# Side-chain substitutions in a nanobody against a BrnT family toxin

The site considered here, on a BrnT family toxin from the Microgenomates group, poses a problem of mixed chemistry. Tryptophan, isoleucine and proline offer nonpolar surface, but they lie among aspartates and glutamates, whose charges are costly to remove from water. A binder has to cover the first kind of surface while accommodating the second.

Target sequence: MTVIKSLVWDDWNIDHIARHNVNPEEVEWVCSTRNVFAKGKQGTYKVIGQTQSGRYLTVIVAPRGRGWFYPVTARDSDKKEKRNVKNKIRT

Starting nanobody (VHH): EVQLQASGGGFVQPGGSLRLSCAASGSIDGIRLVGWFRQAPGKEREFVSAIYWSNGTKSYYADSVKGRFTISRDNSKNTVYLQMNSLRAEDTATYYCAPLVITSGGKLKRYWGQGTQVTVSS

Computed backbone of the complex, before any changes:
Amino acid sequence: MTVIKSLVWDDWNIDHIARHNVNPEEVEWVCSTRNVFAKGKQGTYKVIGQTQSGRYLTVIVAPRGRGWFYPVTARDSDKKEKRNVKNKIRT
Amino acid sequence: EVQLQASGGGFVQPGGSLRLSCAASGSIDGIRLVGWFRQAPGKEREFVSAIYWSNGTKSYYADSVKGRFTISRDNSKNTVYLQMNSLRAEDTATYYCAPLVITSGGKLKRYWGQGTQVTVSS
Repeated sequence: MTVIKSLVWDDWNIDHIARHNVNPEEVEWVCSTRNVFAKGKQGTYKVIGQTQSGRYLTVIVAPRGRGWFYPVTARDSDKKEKRNVKNKIRT
Repeated sequence: EVQLQASGGGFVQPGGSLRLSCAASGSIDGIRLVGWFRQAPGKEREFVSAIYWSNGTKSYYADSVKGRFTISRDNSKNTVYLQMNSLRAEDTATYYCAPLVITSGGKLKRYWGQGTQVTVSS
């Protein structure tokens, strides 16, 4: 059972993640495959996982109800975040 | 329906160059990005490059093509180009241009058209 059923996209969040050299399909992949889903600040959530090419991304999403989430930003994962997702996938 | 068509493929020797075109053959409504992908026989389709459709100048490249391929857009012709230089045998594949659209509900959809064959061989 996945927490994220669908992502909501608009011009703003597509342009925003582009500032970190992240395209929307990388975010879609991370959010729809095995990932670490954790609470973030102010009602957001972190989604940490790998793209199809193996890139580790951290995506910040805001809930929109009914399993819909809005990607607010996405960036390359740091070392702690990578370790977290590696432990979950292997266990 | 949204439709862009890839063209410009051909046979070329290693070290050569080709320019692929990705031009409107139907609606362009709602396009946000255009991506180039390629697929060699027996292999998975892989990402090559992408460019923002509207006023953005941001482009992306797979590591395997950085420095050799350049993606660009001619806004006046609604056409995206992929300039491929220093071609190698491993670049042999069918190349697809695939627009990415945000549908009414905020979901992404990518449209796949016919590809154009690039063959690099001596």

All structures here are modelled, and every binding outcome is a prediction drawn from them, not a measurement. Residues are numbered sequentially along each chain, without an antibody numbering scheme.

In the starting model, the binder's CDR3 runs across target W9, D10, I14, P24, E25 and E28 and reaches S6 and W68. CDR1 meets target D11 and P24, while CDR2 and the adjoining framework meet target I14, A18 and N21. All substitutions are in the binder, and each mutant is compared with its parent, the best design up to that point.

## 1. I102T

With I102T, predicted binding weakens sharply. In the parent, this CDR3 isoleucine rests against target W9, D10 and I14, whereas the mutant cannot be placed reliably on the target. Threonine keeps the branched shape but is smaller and carries a hydroxyl, which probably suits this largely nonpolar patch poorly. The starting design remains the parent.

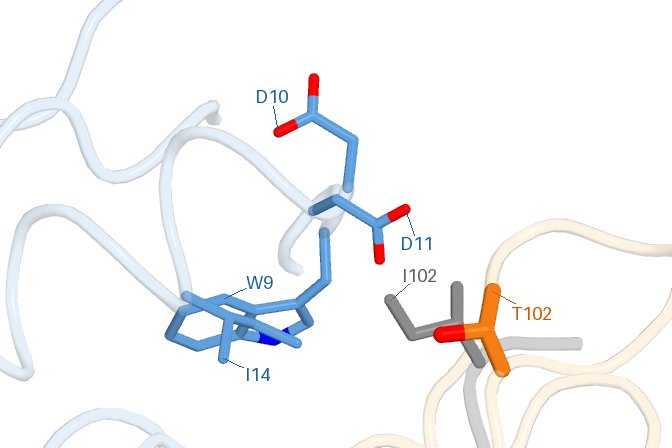
I102T laid onto the parent's pose near target W9, D10, D11 and I14, with the old side chain in gray, the new one in orange and target residues in blue. Here and below, any dashes link polar atoms that lie close in one sampled model; a bond that most other predictions lack is treated as absent in the text.

## 2. V101A

The V101A mutant is likely to bind the target about as well as the parent. Neither valine nor alanine makes a persistent target contact from this CDR3 position. The neighbouring binder residue I102 loses its contact with target W9, at no evident cost. The substitution is not carried forward.

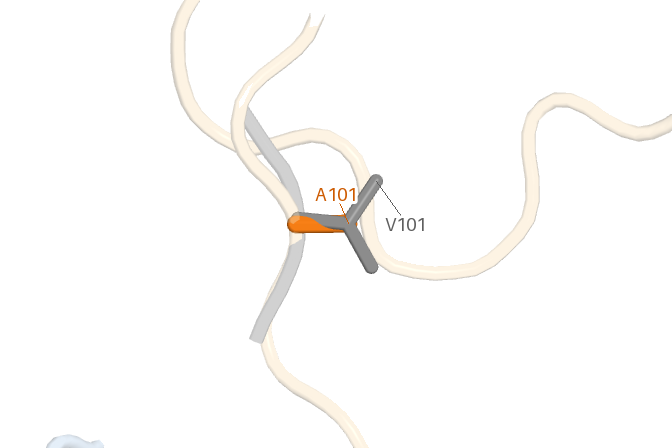
V101A, with no target residue near enough to be drawn.

## 3. L108P

If L108P is made in this binder, computed binding goes down steeply. The CDR3 leucine lies against target W9, P24 and E28, and no dependable binding arrangement emerges once it is replaced. Proline has less reach, lacks the amide hydrogen and restricts the backbone, so both packing and loop shape may suffer.

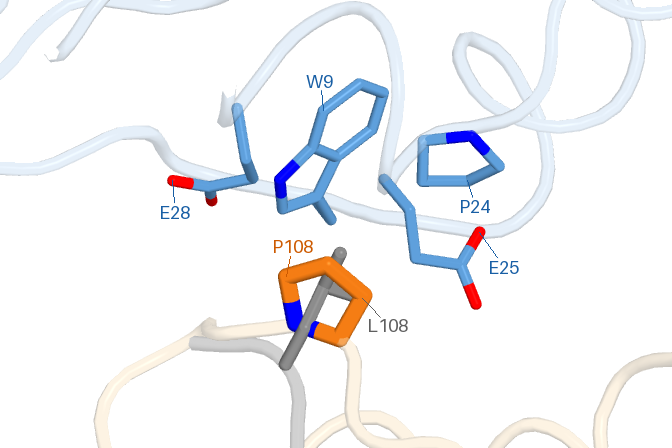
L108P beside target W9, P24, E25 and E28.

## 4. I102F

Introducing I102F into the binder greatly lowers its predicted affinity. The parent's fit against target W9, D10 and I14 gives way to a model in which the binder's position is uncertain. Phenylalanine is nonpolar, so hydrophobicity alone appears insufficient. Taken with the threonine result, this suggests a site that selects for the size and shape of isoleucine as well.

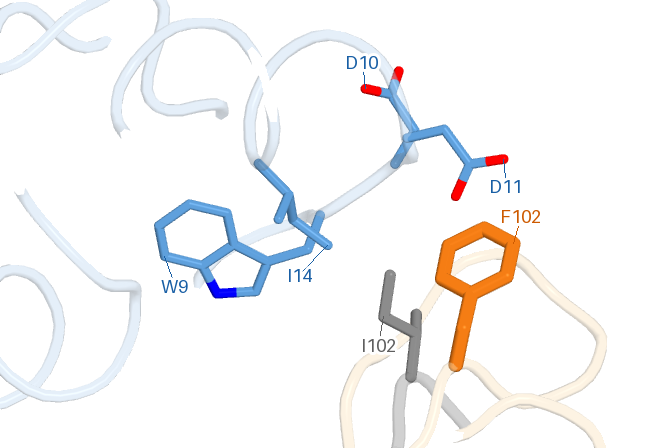
I102F beside target W9, D10, D11 and I14.

## 5. L33F

With L33F, the modelled complex seems more tightly bound. This CDR1 residue contacts target P24 both before and after the change, and an aromatic face is generally a good partner for a proline ring. Elsewhere, binder Y52 and S54 gain hydrogen bonds to target D15 and binder K58 settles against target N21, while binder L100 loses its packing against target P24. The benefit may therefore come partly from a better seating of CDR2. L33F is carried forward as the new parent.

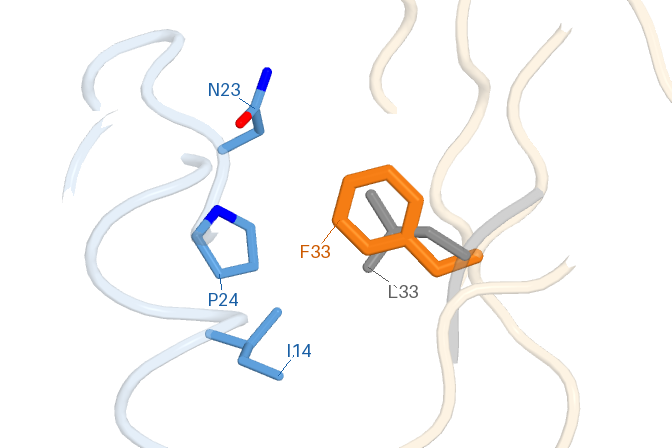
L33F beside target I14, N23 and P24.

## 6. K107Y

For the K107Y mutant, predicted binding is much weaker than that of the parent. The CDR3 lysine lies along target W68, probably using the hydrocarbon part of its chain. With tyrosine, the modelling finds no convincing complex. A rigid ring may be unable to fit where a flexible chain does.

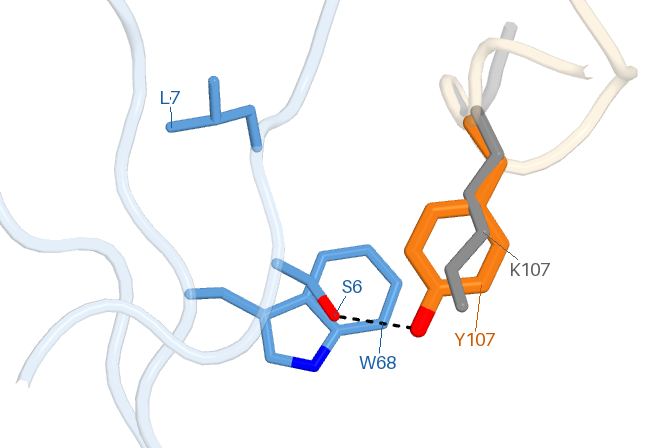
K107Y beside target S6, L7 and W68.

## 7. V101A

With V101A, now in the L33F background, computed binding weakens markedly. Again, neither residue holds a steady contact with the target. Binder S54 loses its hydrogen bond to target D15, and binder K58 its packing against target N21. In exchange, binder R32 and F33 meet target I14, and binder K107 forms a hydrogen bond to target S6. Valine may help set the loop's shape in this background, but these mixed changes do not readily explain so large a loss.

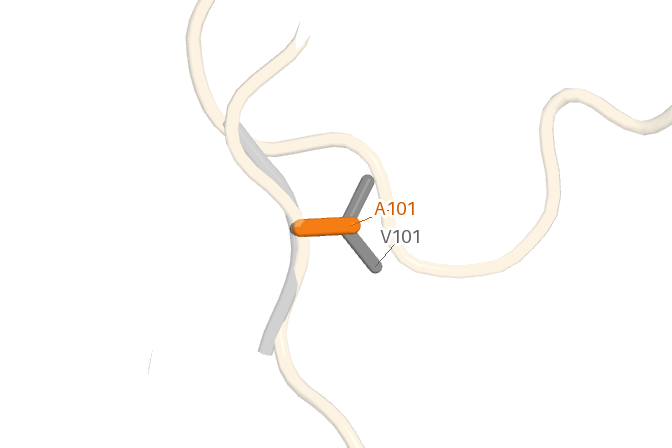
V101A, shown without target residues because none lies close by.

## 8. L108Y

The L108Y mutant is expected to bind far less avidly than the parent. Leucine covers target W9 and P24 in this background, but the tyrosine mutant has no well-defined place on the target. A longer ring with a polar tip fares poorly, as proline did, which suggests that the space suits a medium-sized aliphatic side chain.

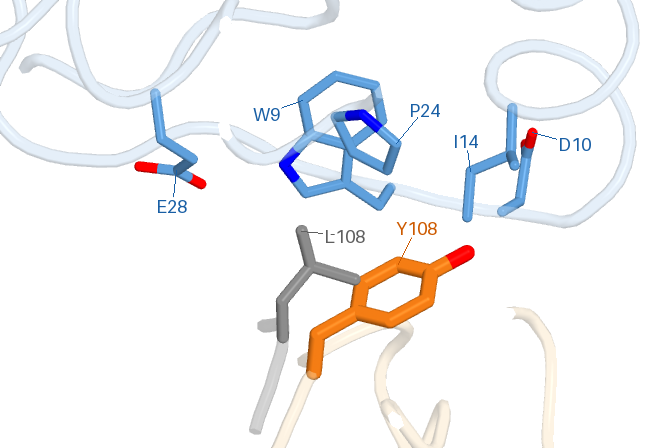
L108Y laid onto the parent's pose, with target W9, D10, I14, P24 and E28.

## 9. I102T

If I102T is made in the L33F parent, predicted binding drops a long way. Isoleucine still sits on target W9, D10 and I14, and threonine again leaves the complex poorly determined. The gain in CDR1 apparently cannot make up for lost nonpolar contact in CDR3.

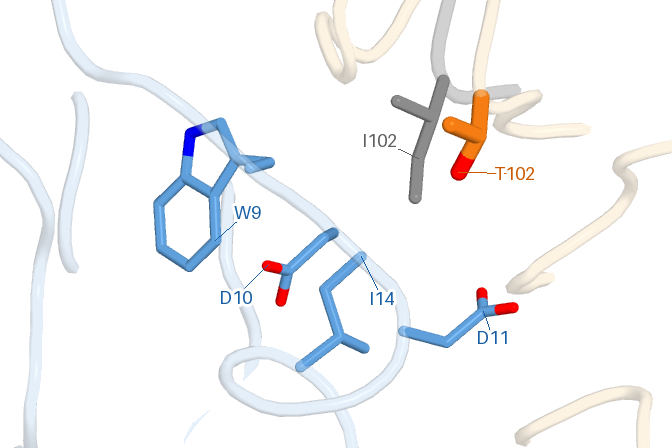
I102T superposed on the parent's pose, with target W9, D10, D11 and I14.

## 10. S54T

Introducing S54T lowers the binder's computed affinity by a wide margin. The CDR2 serine forms a hydrogen bond to target D15, whereas threonine makes no lasting contact despite keeping a hydroxyl. Packing is also lost between binder Y52 and target D15 and between binder K58 and target N21, although binder L108 gains contact with target E28. The added methyl group may turn the hydroxyl away or shift the loop.

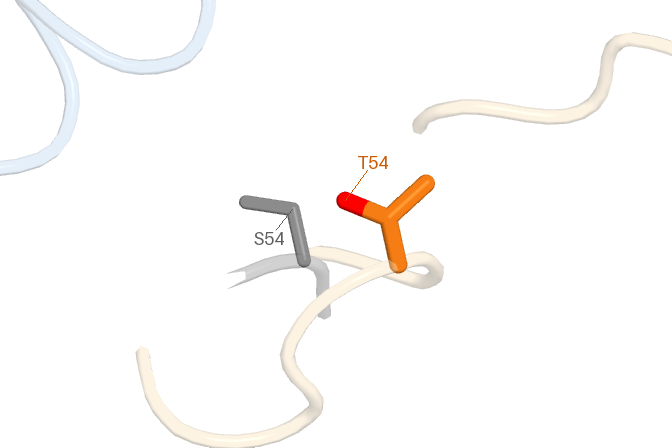
S54T with the parent laid onto the mutant's pose and no target residue near enough to be drawn.

## 11. F33W

With F33W, the modelled complex seems more loosely bound. Tryptophan leaves target P24 and lies against target I14 and D15. Binder Y52 and S54 both lose their hydrogen bonds to that aspartate, and binder K58 exchanges its hydrogen bond to target N21 for a salt bridge with target D15. The larger ring seems to intrude on the polar contacts of CDR2, and phenylalanine is retained.

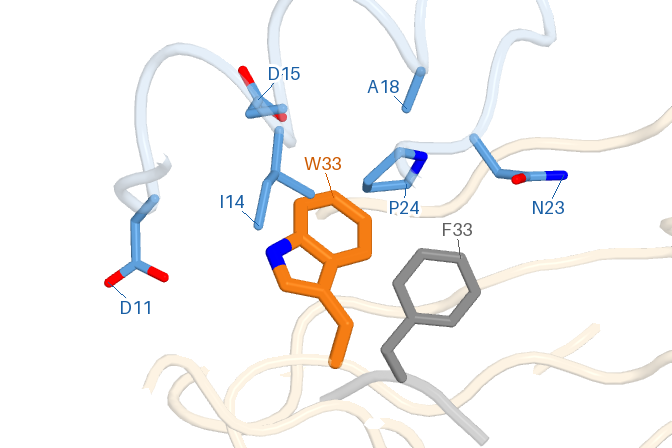
F33W beside target D11, I14, D15, A18, N23 and P24.

## 12. Y52L

Binding of the Y52L mutant is predicted to be far weaker than that of the parent. The CDR2 tyrosine covers target I14 and D15 and donates a hydrogen bond to the latter. Leucine only grazes both, and the bond from binder S54 to target D15 also disappears, as does the packing of binder K58 against target N21. New contacts elsewhere with target I14, A18 and E28 do not compensate. A plausible cause is that the aspartate loses its polar partners.

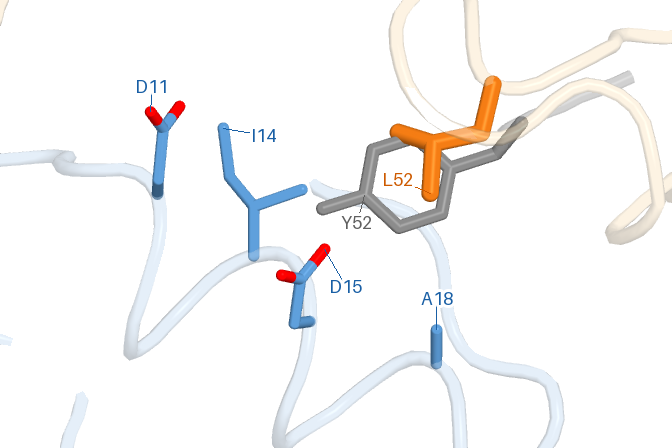
Y52L beside target D11, I14, D15 and A18.

## 13. Y52R

With Y52R, predicted binding improves. Arginine preserves the contact with target I14 and forms salt bridges with target D11 and D15, where tyrosine offered a neutral hydrogen bond. Binder R32 and F33 also close onto target I14, although binder S54 gives up its bond to target D15. Arginine appears to match both features of this helix, with a hydrocarbon stem for the isoleucine and a positive tip for the carboxylates. L33F/Y52R becomes the parent.

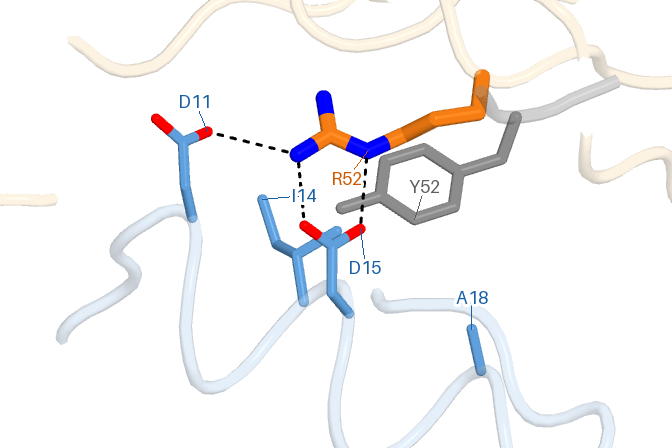
Y52R beside target D11, I14, D15 and A18.

## 14. F33L

The F33L mutant is likely to bind much less avidly than the parent. Phenylalanine now spans target I14 and P24, while the restored leucine merely brushes I14. The hydrogen bond from binder framework residue Y60 to the backbone of target V22 is lost as well. Because arginine stays at binder position 52, this reversion shows that phenylalanine still contributes in its presence.

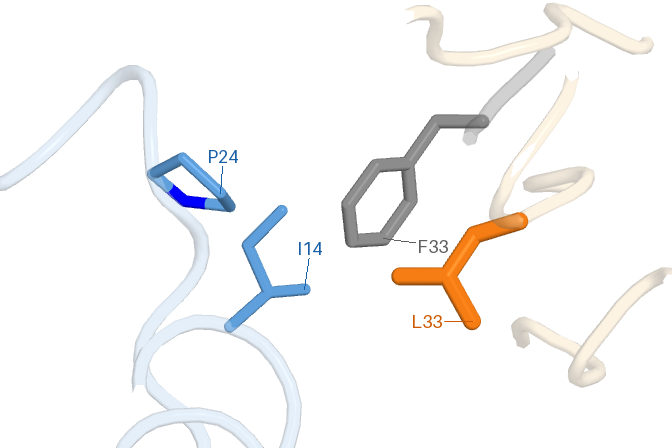
F33L beside target I14 and P24.

## 15. I102T

If I102T is made in the L33F/Y52R parent, computed binding goes down sharply. Isoleucine has the same partners as before, target W9, D10 and I14, and the mutant once more yields no trustworthy complex. Added charge pairing in CDR2 does not seem to replace this packing.

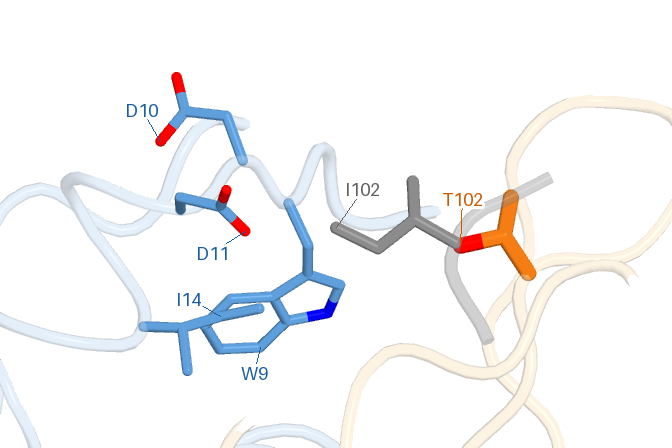
I102T beside target W9, D10, D11 and I14.

## 16. V101A

Introducing V101A into this parent leaves its predicted affinity about the same. Neither side chain engages the target steadily, and the other contacts are unchanged. Alanine is thus tolerated here and in the starting design but costly with L33F alone, a dependence on background that direct contacts do not explain. The parent keeps valine.

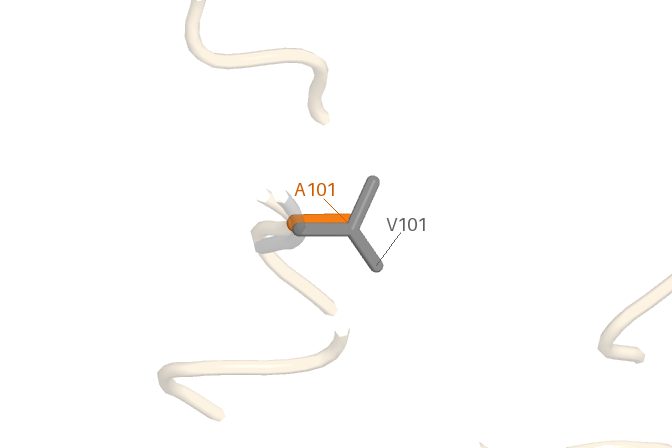
V101A, with no target residue close enough to appear.

## 17. R110A

With R110A, the modelled complex seems far more loosely bound. The CDR3 arginine forms a salt bridge with target E25, and alanine has neither the reach nor the charge to replace it. Binder Y60 also loses its hydrogen bond to the backbone of target V22. The ion pair probably helps seat the binder in addition to supplying direct attraction.

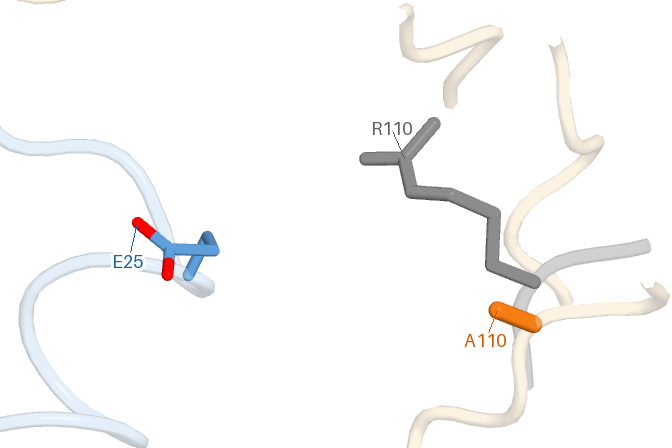
R110A beside target E25.

## 18. K107E

For the K107E mutant, predicted binding is on par with that of the parent. Glutamate maintains the contact with target W68 and adds a hydrogen bond to target S6, with no net benefit. Since charge reversal is tolerated here and tyrosine is not in an earlier parent, a flexible, unbranched stem may matter more than the sign of the charge. Lysine is retained.

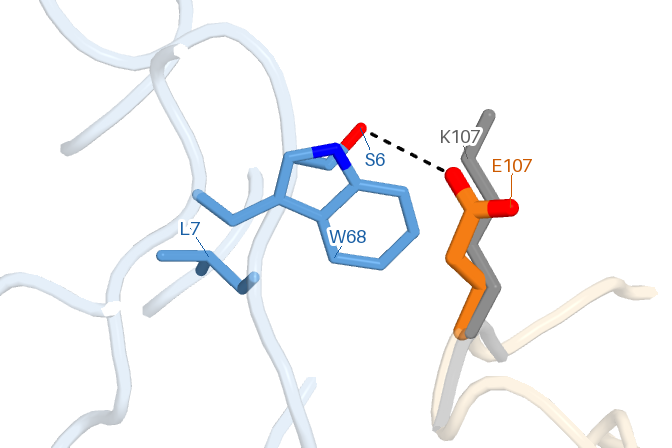
K107E beside target S6, L7 and W68.

## 19. L100N

With L100N, computed binding weakens greatly. This CDR3 leucine makes only glancing contact with target E25, and asparagine makes none that persists. Further off, binder I102 loses its contact with target I14, and binder Y60 its hydrogen bond to the backbone of target V22. Leucine may act mainly by supporting the loop, a role that a polar side chain would fill poorly.

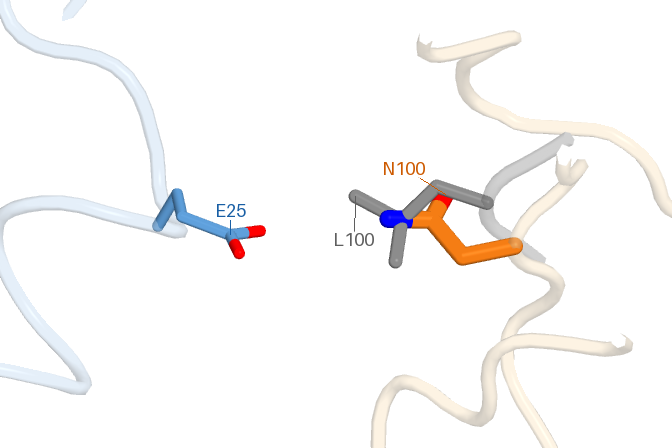
L100N beside target E25.

## The resulting design and the preferences of the site

The best design overall is L33F/Y52R. It is predicted to bind far better than the starting nanobody, and its interface is modelled with confidence.

Final sequence: EVQLQASGGGFVQPGGSLRLSCAASGSIDGIRFVGWFRQAPGKEREFVSAIRWSNGTKSYYADSVKGRFTISRDNSKNTVYLQMNSLRAEDTATYYCAPLVITSGGKLKRYWGQGTQVTVSS

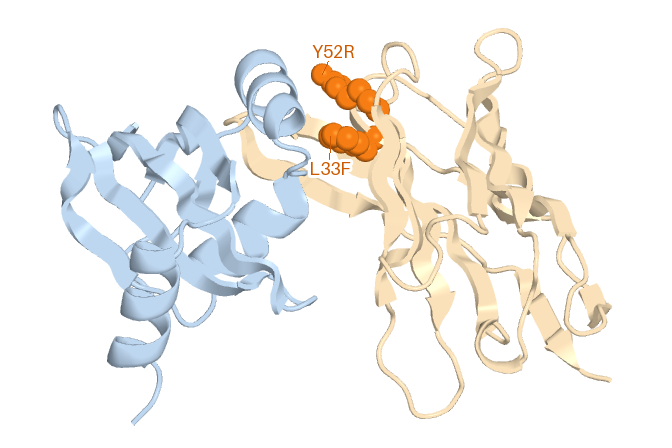
The whole final complex, with the target in pale blue, the binder in pale orange and the side chains introduced by L33F/Y52R as orange spheres.

The predictions favor a closely fitted nonpolar centre over target W9, I14 and P24. On the binder, this means isoleucine at 102, leucine at 108 and phenylalanine at 33, with leucine at 100 as probable support. Around that centre they favor positive side chains that reach particular carboxylates: binder R52 for target D11 and D15, and binder R110 for target E25. Binder position 107, against target W68, accepts either lysine or glutamate. The model also pairs binder R32 with target D11, binder K58 with target N21, and binder Y60 and G106 with the backbone of target V22 and W9 respectively, although no substitution tests these positions.

The predictions disfavor making the binder's centre more polar (I102T, L100N), enlarging its side chains (I102F, L108Y, F33W), or reducing their reach (F33L, L108P). They also argue against tyrosine at 107 and against depriving target carboxylates of their partners (Y52L, S54T, R110A). Alanine at binder position 101 brings no predicted gain in any background tried and a large loss in one, so valine is the safer choice.